How can a small protein cover greasy side chains and also satisfy the charges and backbone groups beside them? That is the problem at this site on a YkgJ family cysteine cluster protein from Bacillota, where a helix bearing phenylalanines and leucine lies near a loop rich in glycine and charged residues. All structures and binding effects described here are predicted by computation, not measured.

Target: MKKKISKKLIYRMYDNAYKSFDRLTPLLFDCGELCNARCCKGKDGMYLFPYEEIFIGSHWENKITHIKNDIPLLICDGICQREHRPLSCRIFPLFPYIIDSKLKVDFDLRAKNICPLQFNDIAEIQIQKKFKRKVYRVFKKLIKNKDIYDFCSRISEEILFLEKFY

Starting minibinder: QYEFRPDSTWETLERDARAAIEELRRRGKLEEARLLEEFLERFPGTKNRLMIRAGYAIIQKFLA

Backbone model:
């Protein structure tokens, strides 16, 4: 019998995770100024993690669609609502991979053509190490929930499949 | 050309990928053609636009 997660636990998990990134960004400055917020303006959409729609969905009314097997996808119109950014946007361009049953935070290969931090000649601009560590610590907690672990593992397989093409 | 656009969909990607597969085979790039077929089989009908964009980037790389 599958255990249902309480709304209270959902709010606690995601509120804690969101607050961890209120002032912590990949760079010491707003990287949107570096690339003119390309990830927001591209209308590429970001997955919501399991139960995240319950936590934040009211702020994004009419902008969430559901794709294969009911995965919610948030598609913003390029207007930055920084205090309401979903977790995927807060950690971009990083992704919490599950590799060999272990959490490994690394660049999201799907973002290769969007974020200049992954693929352009400004390689001397590096993501803050404390940002990568924070993503790891946040997701180490979140993946204690099996549904979040399984989602990260599933999306990891999709993303890592792209490796054979690079 | 094989570029990701705001109106790109899985359908446009699949059509463009099929054309690219034929061109890759004509060039003798048989492994690249096989890999692109595998990509289409792995993500059929996806609405994930990051994945659709990745598909176009792969096509451009293979045809370069």
């Amino acid at each position: 019998m599958k255990k249902k997660i309480s709304k209270k636990l959902i709010y606690r998990m995601y509120d804690n995770a969101y607050k961890s990134f209120d002032r912590l960004t990949p760079l010491l400055f707003d990287c949107g100024e570096l690339c003119n917020a390309r990830c927001c303006k591209g209308k590429d959409g970001m997955y919501l993690f399991p139960y995240e729609e319950i936590f934040i969905g009211s702020h994004w009314e009419n902008k969430i669609t559901h794709i294969k097997n009911d995965i919610p996808l948030l598609i913003c119109d390029g207007i930055c609502q920084r205090e309401h950014r979903p977790l995927s946007c807060r950690i971009f361009p990083l992704f919490p991979y599950i590799i060999d049953s272990k959490l490994k935070v690394d660049f999201d290969l799907r973002a290769k053509n969007i974020c200049p931090l992954q693929f352009n000649d400004i390689a001397e601009i590096q993501i803050q190490k404390k940002f990568k560590r924070k993503v790891y610590r946040v997701f180490k907690k979140l993946i204690k929930n099996k549904d979040i672990y399984d989602f990260c593992s599933r999306i990891s397989e999709e993303i890592l499949f792209l490796e054979k093409f690079y | 050309q094989y570029e990701f656009r705001p109106d790109s969909t899985w359908e446009t990607l699949e059509r463009d990928a099929r054309a690219a597969i034929e061109e890759l085979r004509r060039r003798g790039k048989l492994e690249e053609a096989r890999l692109l077929e595998e990509f289409l089989e792995r993500f059929p009908g996806t609405k994930n636009r990051l994945m659709i964009r990745a598909g176009y980037a792969i096509i451009q790389k293979f045809l370069a």

Each candidate is made from, and compared with, the working design, meaning the best so far.

What does R49H/R53E/I58S do in the binder's third helix?

Result: The predicted effect is negative, with no reliable placement on the target. Arg49 had hydrogen-bonded to the backbone of target Lys43, Arg53 had paired with target Asp44, and Ile58 had rested on target Phe165. Charge reversal or lost hydrophobic cover could be responsible, but the replacements cannot be separated.

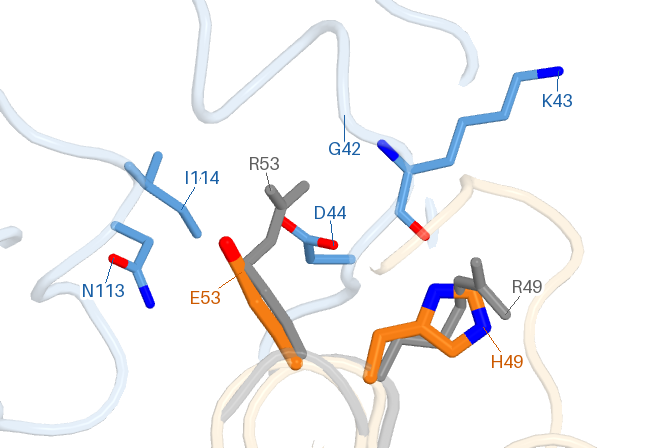
R49H/R53E overlaid on the earlier pose near target Lys43 and Asp44, with old side chains gray, new ones orange and target residues blue. The close-ups each come from a single predicted structure, whose polar contacts are dashed; a bond that most other predictions lack is treated as absent in the text.

How does I58K fare in the same helix?

Result: It is predicted to be damaging, and the binding pose becomes uncertain. The isoleucine lay against target Phe165, which probably suits a compact hydrocarbon better than a flexible, charged lysine.

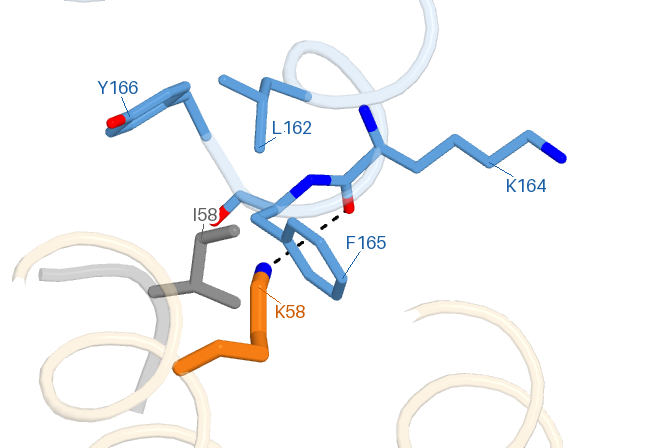
I58K with target Leu162, Lys164, Phe165 and Tyr166.

What about L36F in the second helix?

Result: This is predicted to be tolerated, though not adopted. Both side chains only graze target Phe165, so the larger ring seems to find little extra to cover.

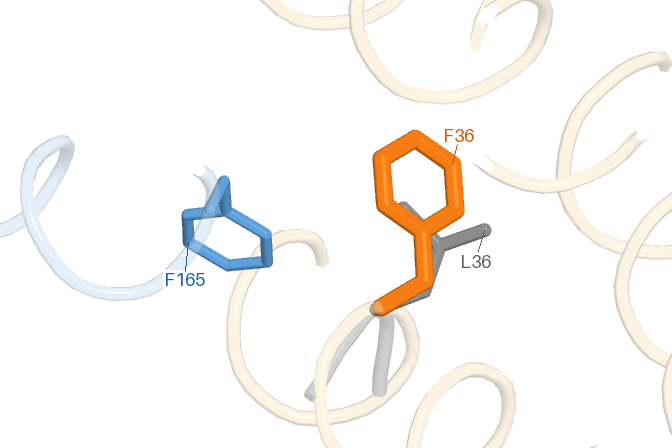
L36F beside target Phe165.

What follows from L35N/F39S/R42Q along that helix?

Result: The predicted effect is negative, and no dependable complex emerges. Leu35 had touched target Phe165, Arg42 target Phe161, and Phe39 both rings plus target Leu162. Smaller or more polar side chains plausibly leave this patch poorly covered, though none can be singled out.

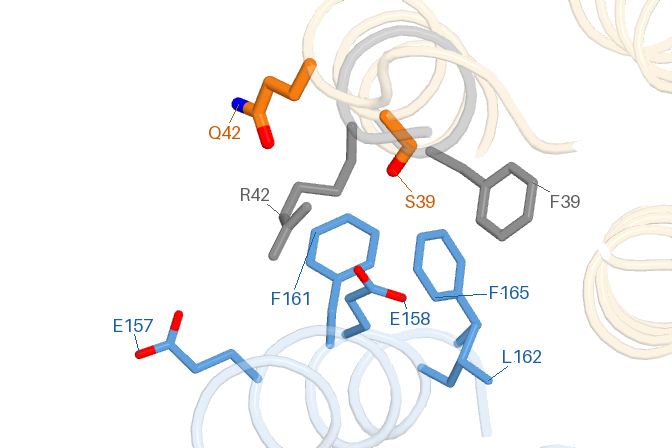
F39S/R42Q overlaid on the earlier pose by target Phe161, Leu162 and Phe165.

Does F4S, in a loop near the binder's N-terminus, make a difference?

Result: It is predicted to be advantageous and joins the working design. Phe4 only brushed target Asp44, and serine makes no lasting contact, but the binder shifts. Its Lys47 gains a backbone-to-backbone hydrogen bond with target Gly45, Arg49 bonds to the backbone of target Cys40, and Asn48 switches its hydrogen bond from target Tyr47 to Arg110. Binder Leu50 and Arg53 leave target Asp44. The benefit appears indirect: removing the ring may let the binder settle differently.

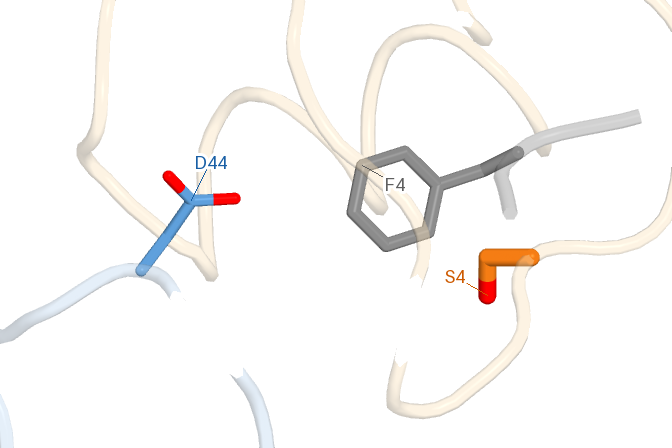
F4S near target Asp44.

What happens with F43Y/K47Q/L50F, in the loop before the third helix and the start of that helix?

Result: The predicted effect is strongly negative, leaving no credible pose. Phe43 had lain on target Glu158 and Phe161, Lys47 on target Asp44, Ile67 and Leu73, and Leu50 among target Met46, Phe92, Arg110 and Ile114. Crowding at that enclosed leucine position is one possibility, but the added hydroxyl or lost charge may also matter.

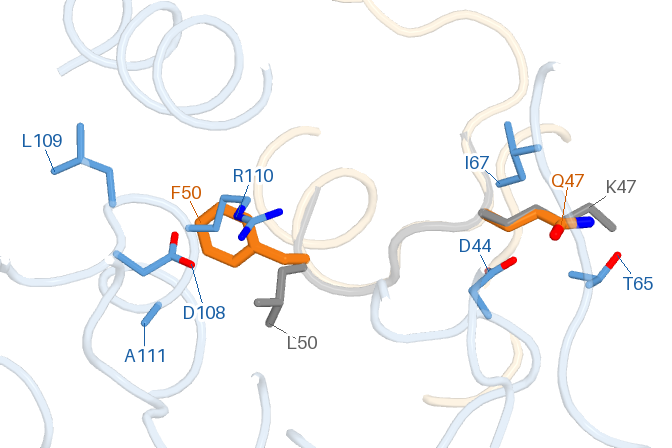
L50F/K47Q overlaid on the earlier pose among target Asp44, Ile67 and Arg110.

How does the third helix respond to A57K?

Result: The replacement is predicted to be damaging, and the binder cannot be placed with confidence. Alanine sat against target Asn113. A long, positive side chain may fit poorly there, next to target Lys112.

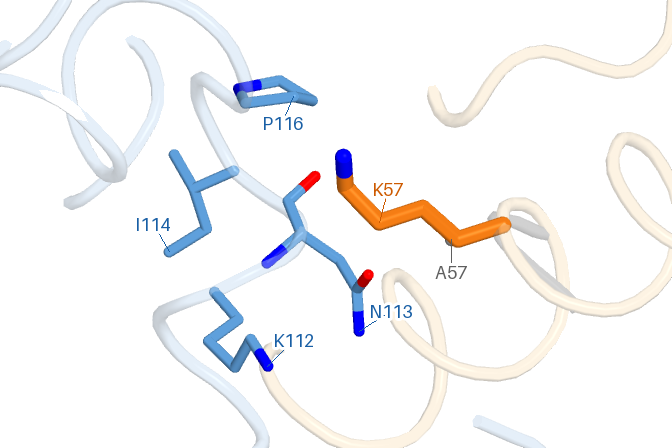
A57K overlaid on the earlier pose near target Lys112 and Asn113.

What is the effect of R49V at the start of that helix?

Result: It is predicted to be tolerated, and the working design keeps arginine. Valine gives up hydrogen bonds to the backbone of target Cys39, Cys40, Asp44 and Cys76, but still touches target Asp44 and keeps the main-chain bond with target Gly45. That bond, which needs no particular side chain, may matter more than the arginine's network.

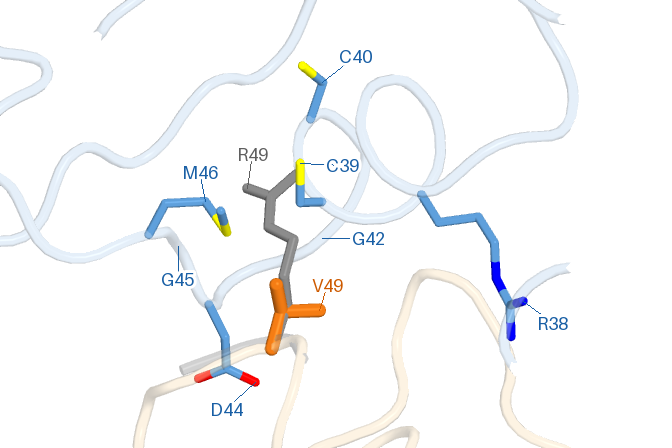
R49V against the target stretch from Arg38 to Met46.

And F62Y, near the binder's C-terminus?

Result: The predicted effect is neutral, so it is set aside. Tyrosine still rests on target Phe165 and adds a hydrogen bond to its backbone. Elsewhere, binder Glu38 moves from target Phe161 toward Lys164 and Phe165, and Asn48 loses its bond to target Arg110. Gains and losses may cancel.

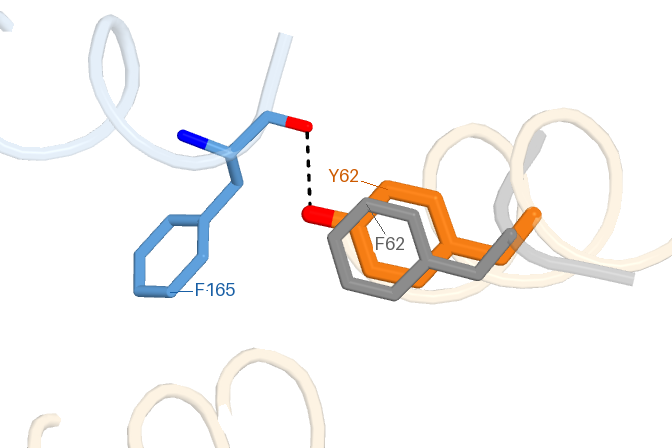
F62Y beside target Phe165.

What does R42F do in the second helix?

Result: It is predicted to be severely damaging, with no trustworthy pose. Arginine lay against target Phe161, near the acidic Glu157 and Glu158. Its flexible stem and positive tip probably suit this mixed surface better than a rigid, uncharged ring.

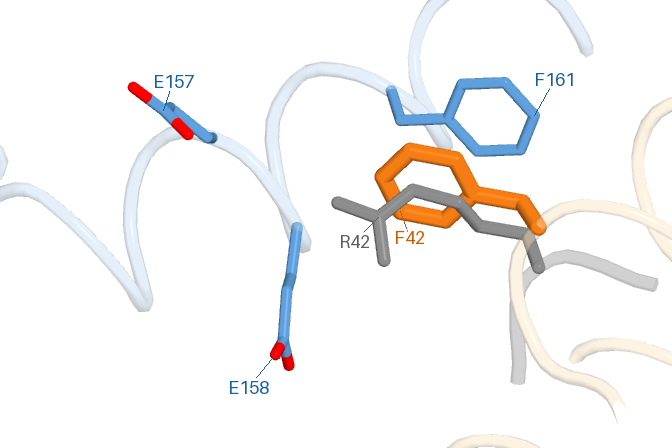
R42F with target Glu157, Glu158 and Phe161.

How does the combination R42A/F43L/R49M perform?

Result: The predicted effect is negative. Ala42 still touches target Phe161, but Leu43 loses the phenylalanine's hold on target Glu158 and Phe161. Met49 lies along the target loop and keeps its backbone bond to Gly45, while binder Lys47 loses its own and Asn48 lets go of target Arg110. The loss cannot be assigned to one replacement.

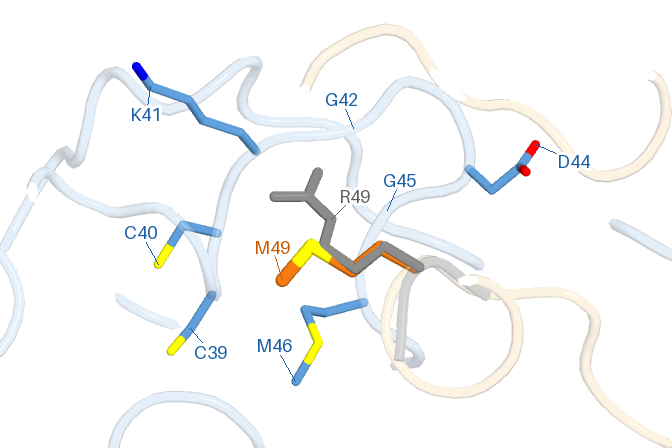
R49M beside target Cys39, Cys40, Lys41 and Met46.

What comes of N48D, in the loop before the third helix?

Result: It is predicted to be highly advantageous and is carried forward. Asparagine's hydrogen bond to target Arg110 becomes a salt bridge, and the aspartate also rests on target Tyr47. Binder Arg49 gains contact with target Lys41, and Met51 with target Glu158. Adding a complementary charge with almost no change in shape apparently outweighs having the negative Glu158 close by.

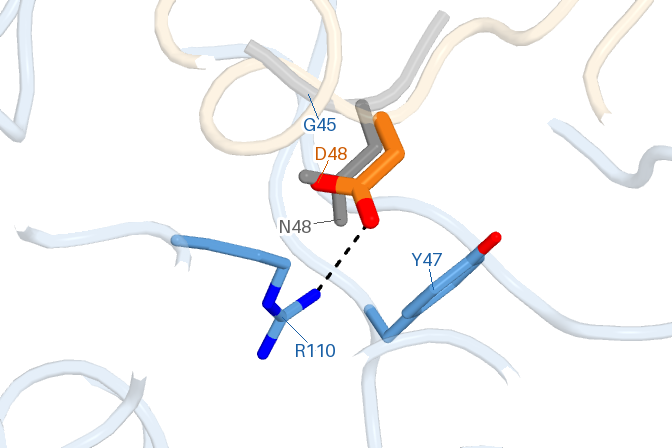
N48D with target Gly45, Tyr47 and Arg110.

What do the conservative replacements K47R/R53K/F62L do together?

Result: The predicted effect is positive, and all three enter the working design. Arg47 trades lysine's contacts with target Ile67 and Leu73 for a salt bridge to target Asp44, keeping the backbone bond to Gly45. Lys53 retains target Lys41 and Ile114 but drops Arg38 and Cys39, and Leu62 still covers target Phe165. Binder Thr9 and Arg42 now reach target Lys43 and Glu158, respectively. The salt bridge is a plausible contributor, but credit belongs to the set.

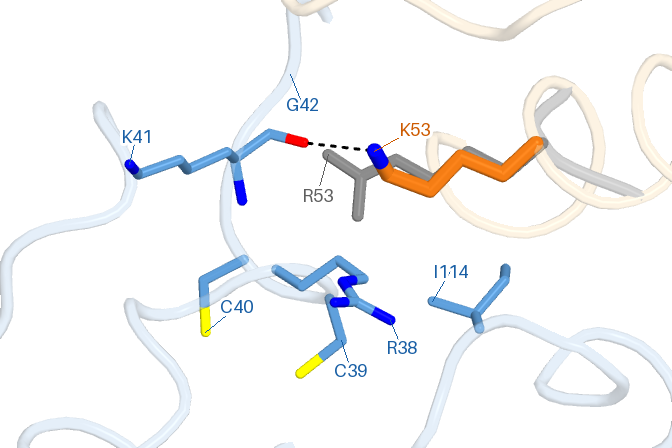
R53K near target Arg38, Cys39, Lys41 and Ile114.

Where does R47K/L50S/A57Y lead?

Result: The set is predicted to be very damaging. Lys47 touches target Ile67 but loses Asp44 and Gly45, and binder Lys53 pairs with that aspartate instead. Ser50 keeps target Arg110 but abandons Met46 and Phe92. Tyr57 reaches target Lys112, Asn113 and Tyr166, which alanine touched faintly or not at all. Binder Pro6 and Thr9 release target Lys43. Lost hydrophobic packing at position 50 is a reasonable, unproven explanation.

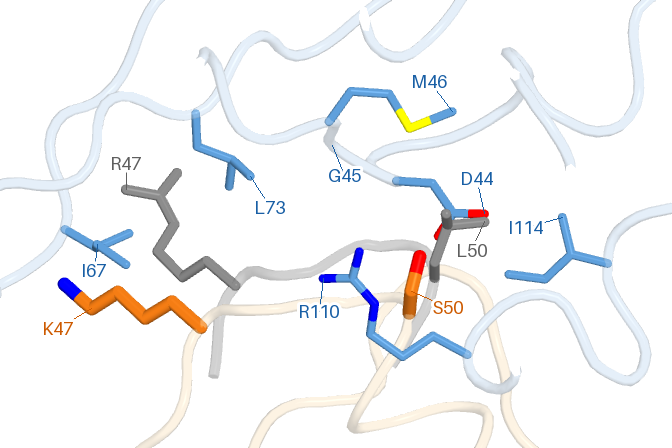
L50S/R47K among target Asp44, Met46, Ile67 and Arg110.

What does R49M do alone?

Result: It is predicted to be tolerated, and is not kept. Methionine cannot make arginine's side-chain hydrogen bonds, but it lies along the target loop from Cys40 to Met46 and preserves the main-chain bond with Gly45. As with valine, packing seems an adequate substitute. This hints that the earlier R42A/F43L/R49M loss arose at binder positions 42 or 43, although the working design has since changed.

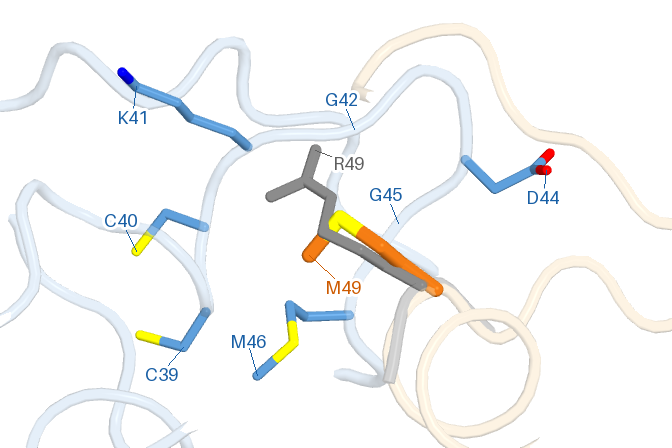
R49M along the target loop from Cys39 to Met46.

How does F39Y/F43K/L50A turn out?

Result: The predicted effect is sharply negative. Tyr39 keeps target Phe161, Leu162 and Phe165, but binder Lys43 finds no steady partner, and Ala50 loses target Met46 and Phe92. The pose shifts, bringing binder Pro44 and Gly45 to target Glu158 and pulling Pro6 and Thr9 off target Lys43. The lost packing at positions 43 and 50 is the likelier cause, though neither is tested alone.

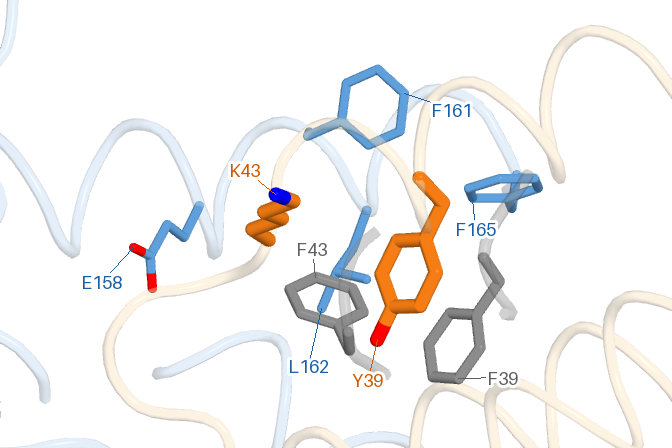
F39Y/F43K by target Glu158, Phe161, Leu162 and Phe165.

What happens when R47T shortens a loop side chain?

Result: It is predicted to be damaging. Threonine touches target Ile67 but loses both the salt bridge with Asp44 and the backbone bond with Gly45. Binder Pro6 and Thr9 also leave target Lys43, and Arg49 loses its bond to target Cys40. A long, basic side chain here probably helps keep the two proteins' loops aligned.

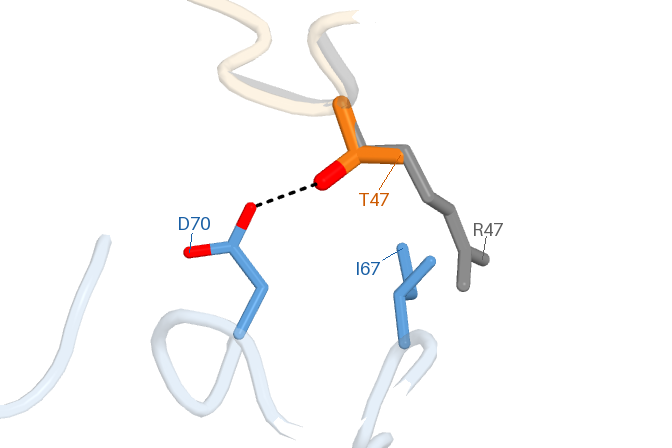
R47T near target Ile67 and Asp70, with the old binder overlaid on the new pose.

The best design overall carries F4S/K47R/N48D/R53K/F62L. It is predicted to be far better than the start, with a confidently modelled interface.

Final minibinder: QYESRPDSTWETLERDARAAIEELRRRGKLEEARLLEEFLERFPGTRDRLMIKAGYAIIQKLLA

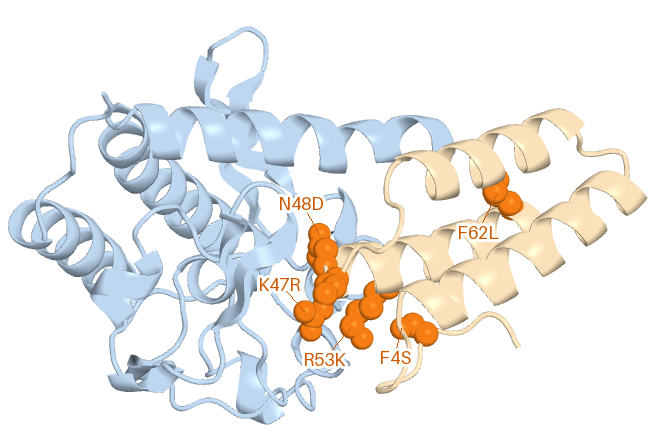
The final complex, with the target pale blue, the binder pale orange and side chains that differ from the start as orange spheres.

Against this target, the predictions favor a binder that combines matched charges with hydrophobic cover. The clearest gain comes from aspartate at binder position 48, facing target Arg110. Beside it, position 47 favors a long, basic residue, with arginine reaching target Asp44, and the main chain at 47 and 49 bonds to target Gly45. Position 49 accepts arginine, valine or methionine, and position 4 does better with serine than phenylalanine.

Target Phe161, Leu162 and Phe165 are best covered by nonpolar residues at binder positions 35, 39, 43, 58 and 62, with arginine at 42 on the acidic edge. Leucine at 50 meets target Met46 and Phe92. The support for positions 35, 39, 43 and 50 comes only from combined replacements, so it is less certain. The predictions argue against lysine at 57 or 58, phenylalanine at 42 and threonine at 47, and more tentatively against shrinking or enlarging Leu50.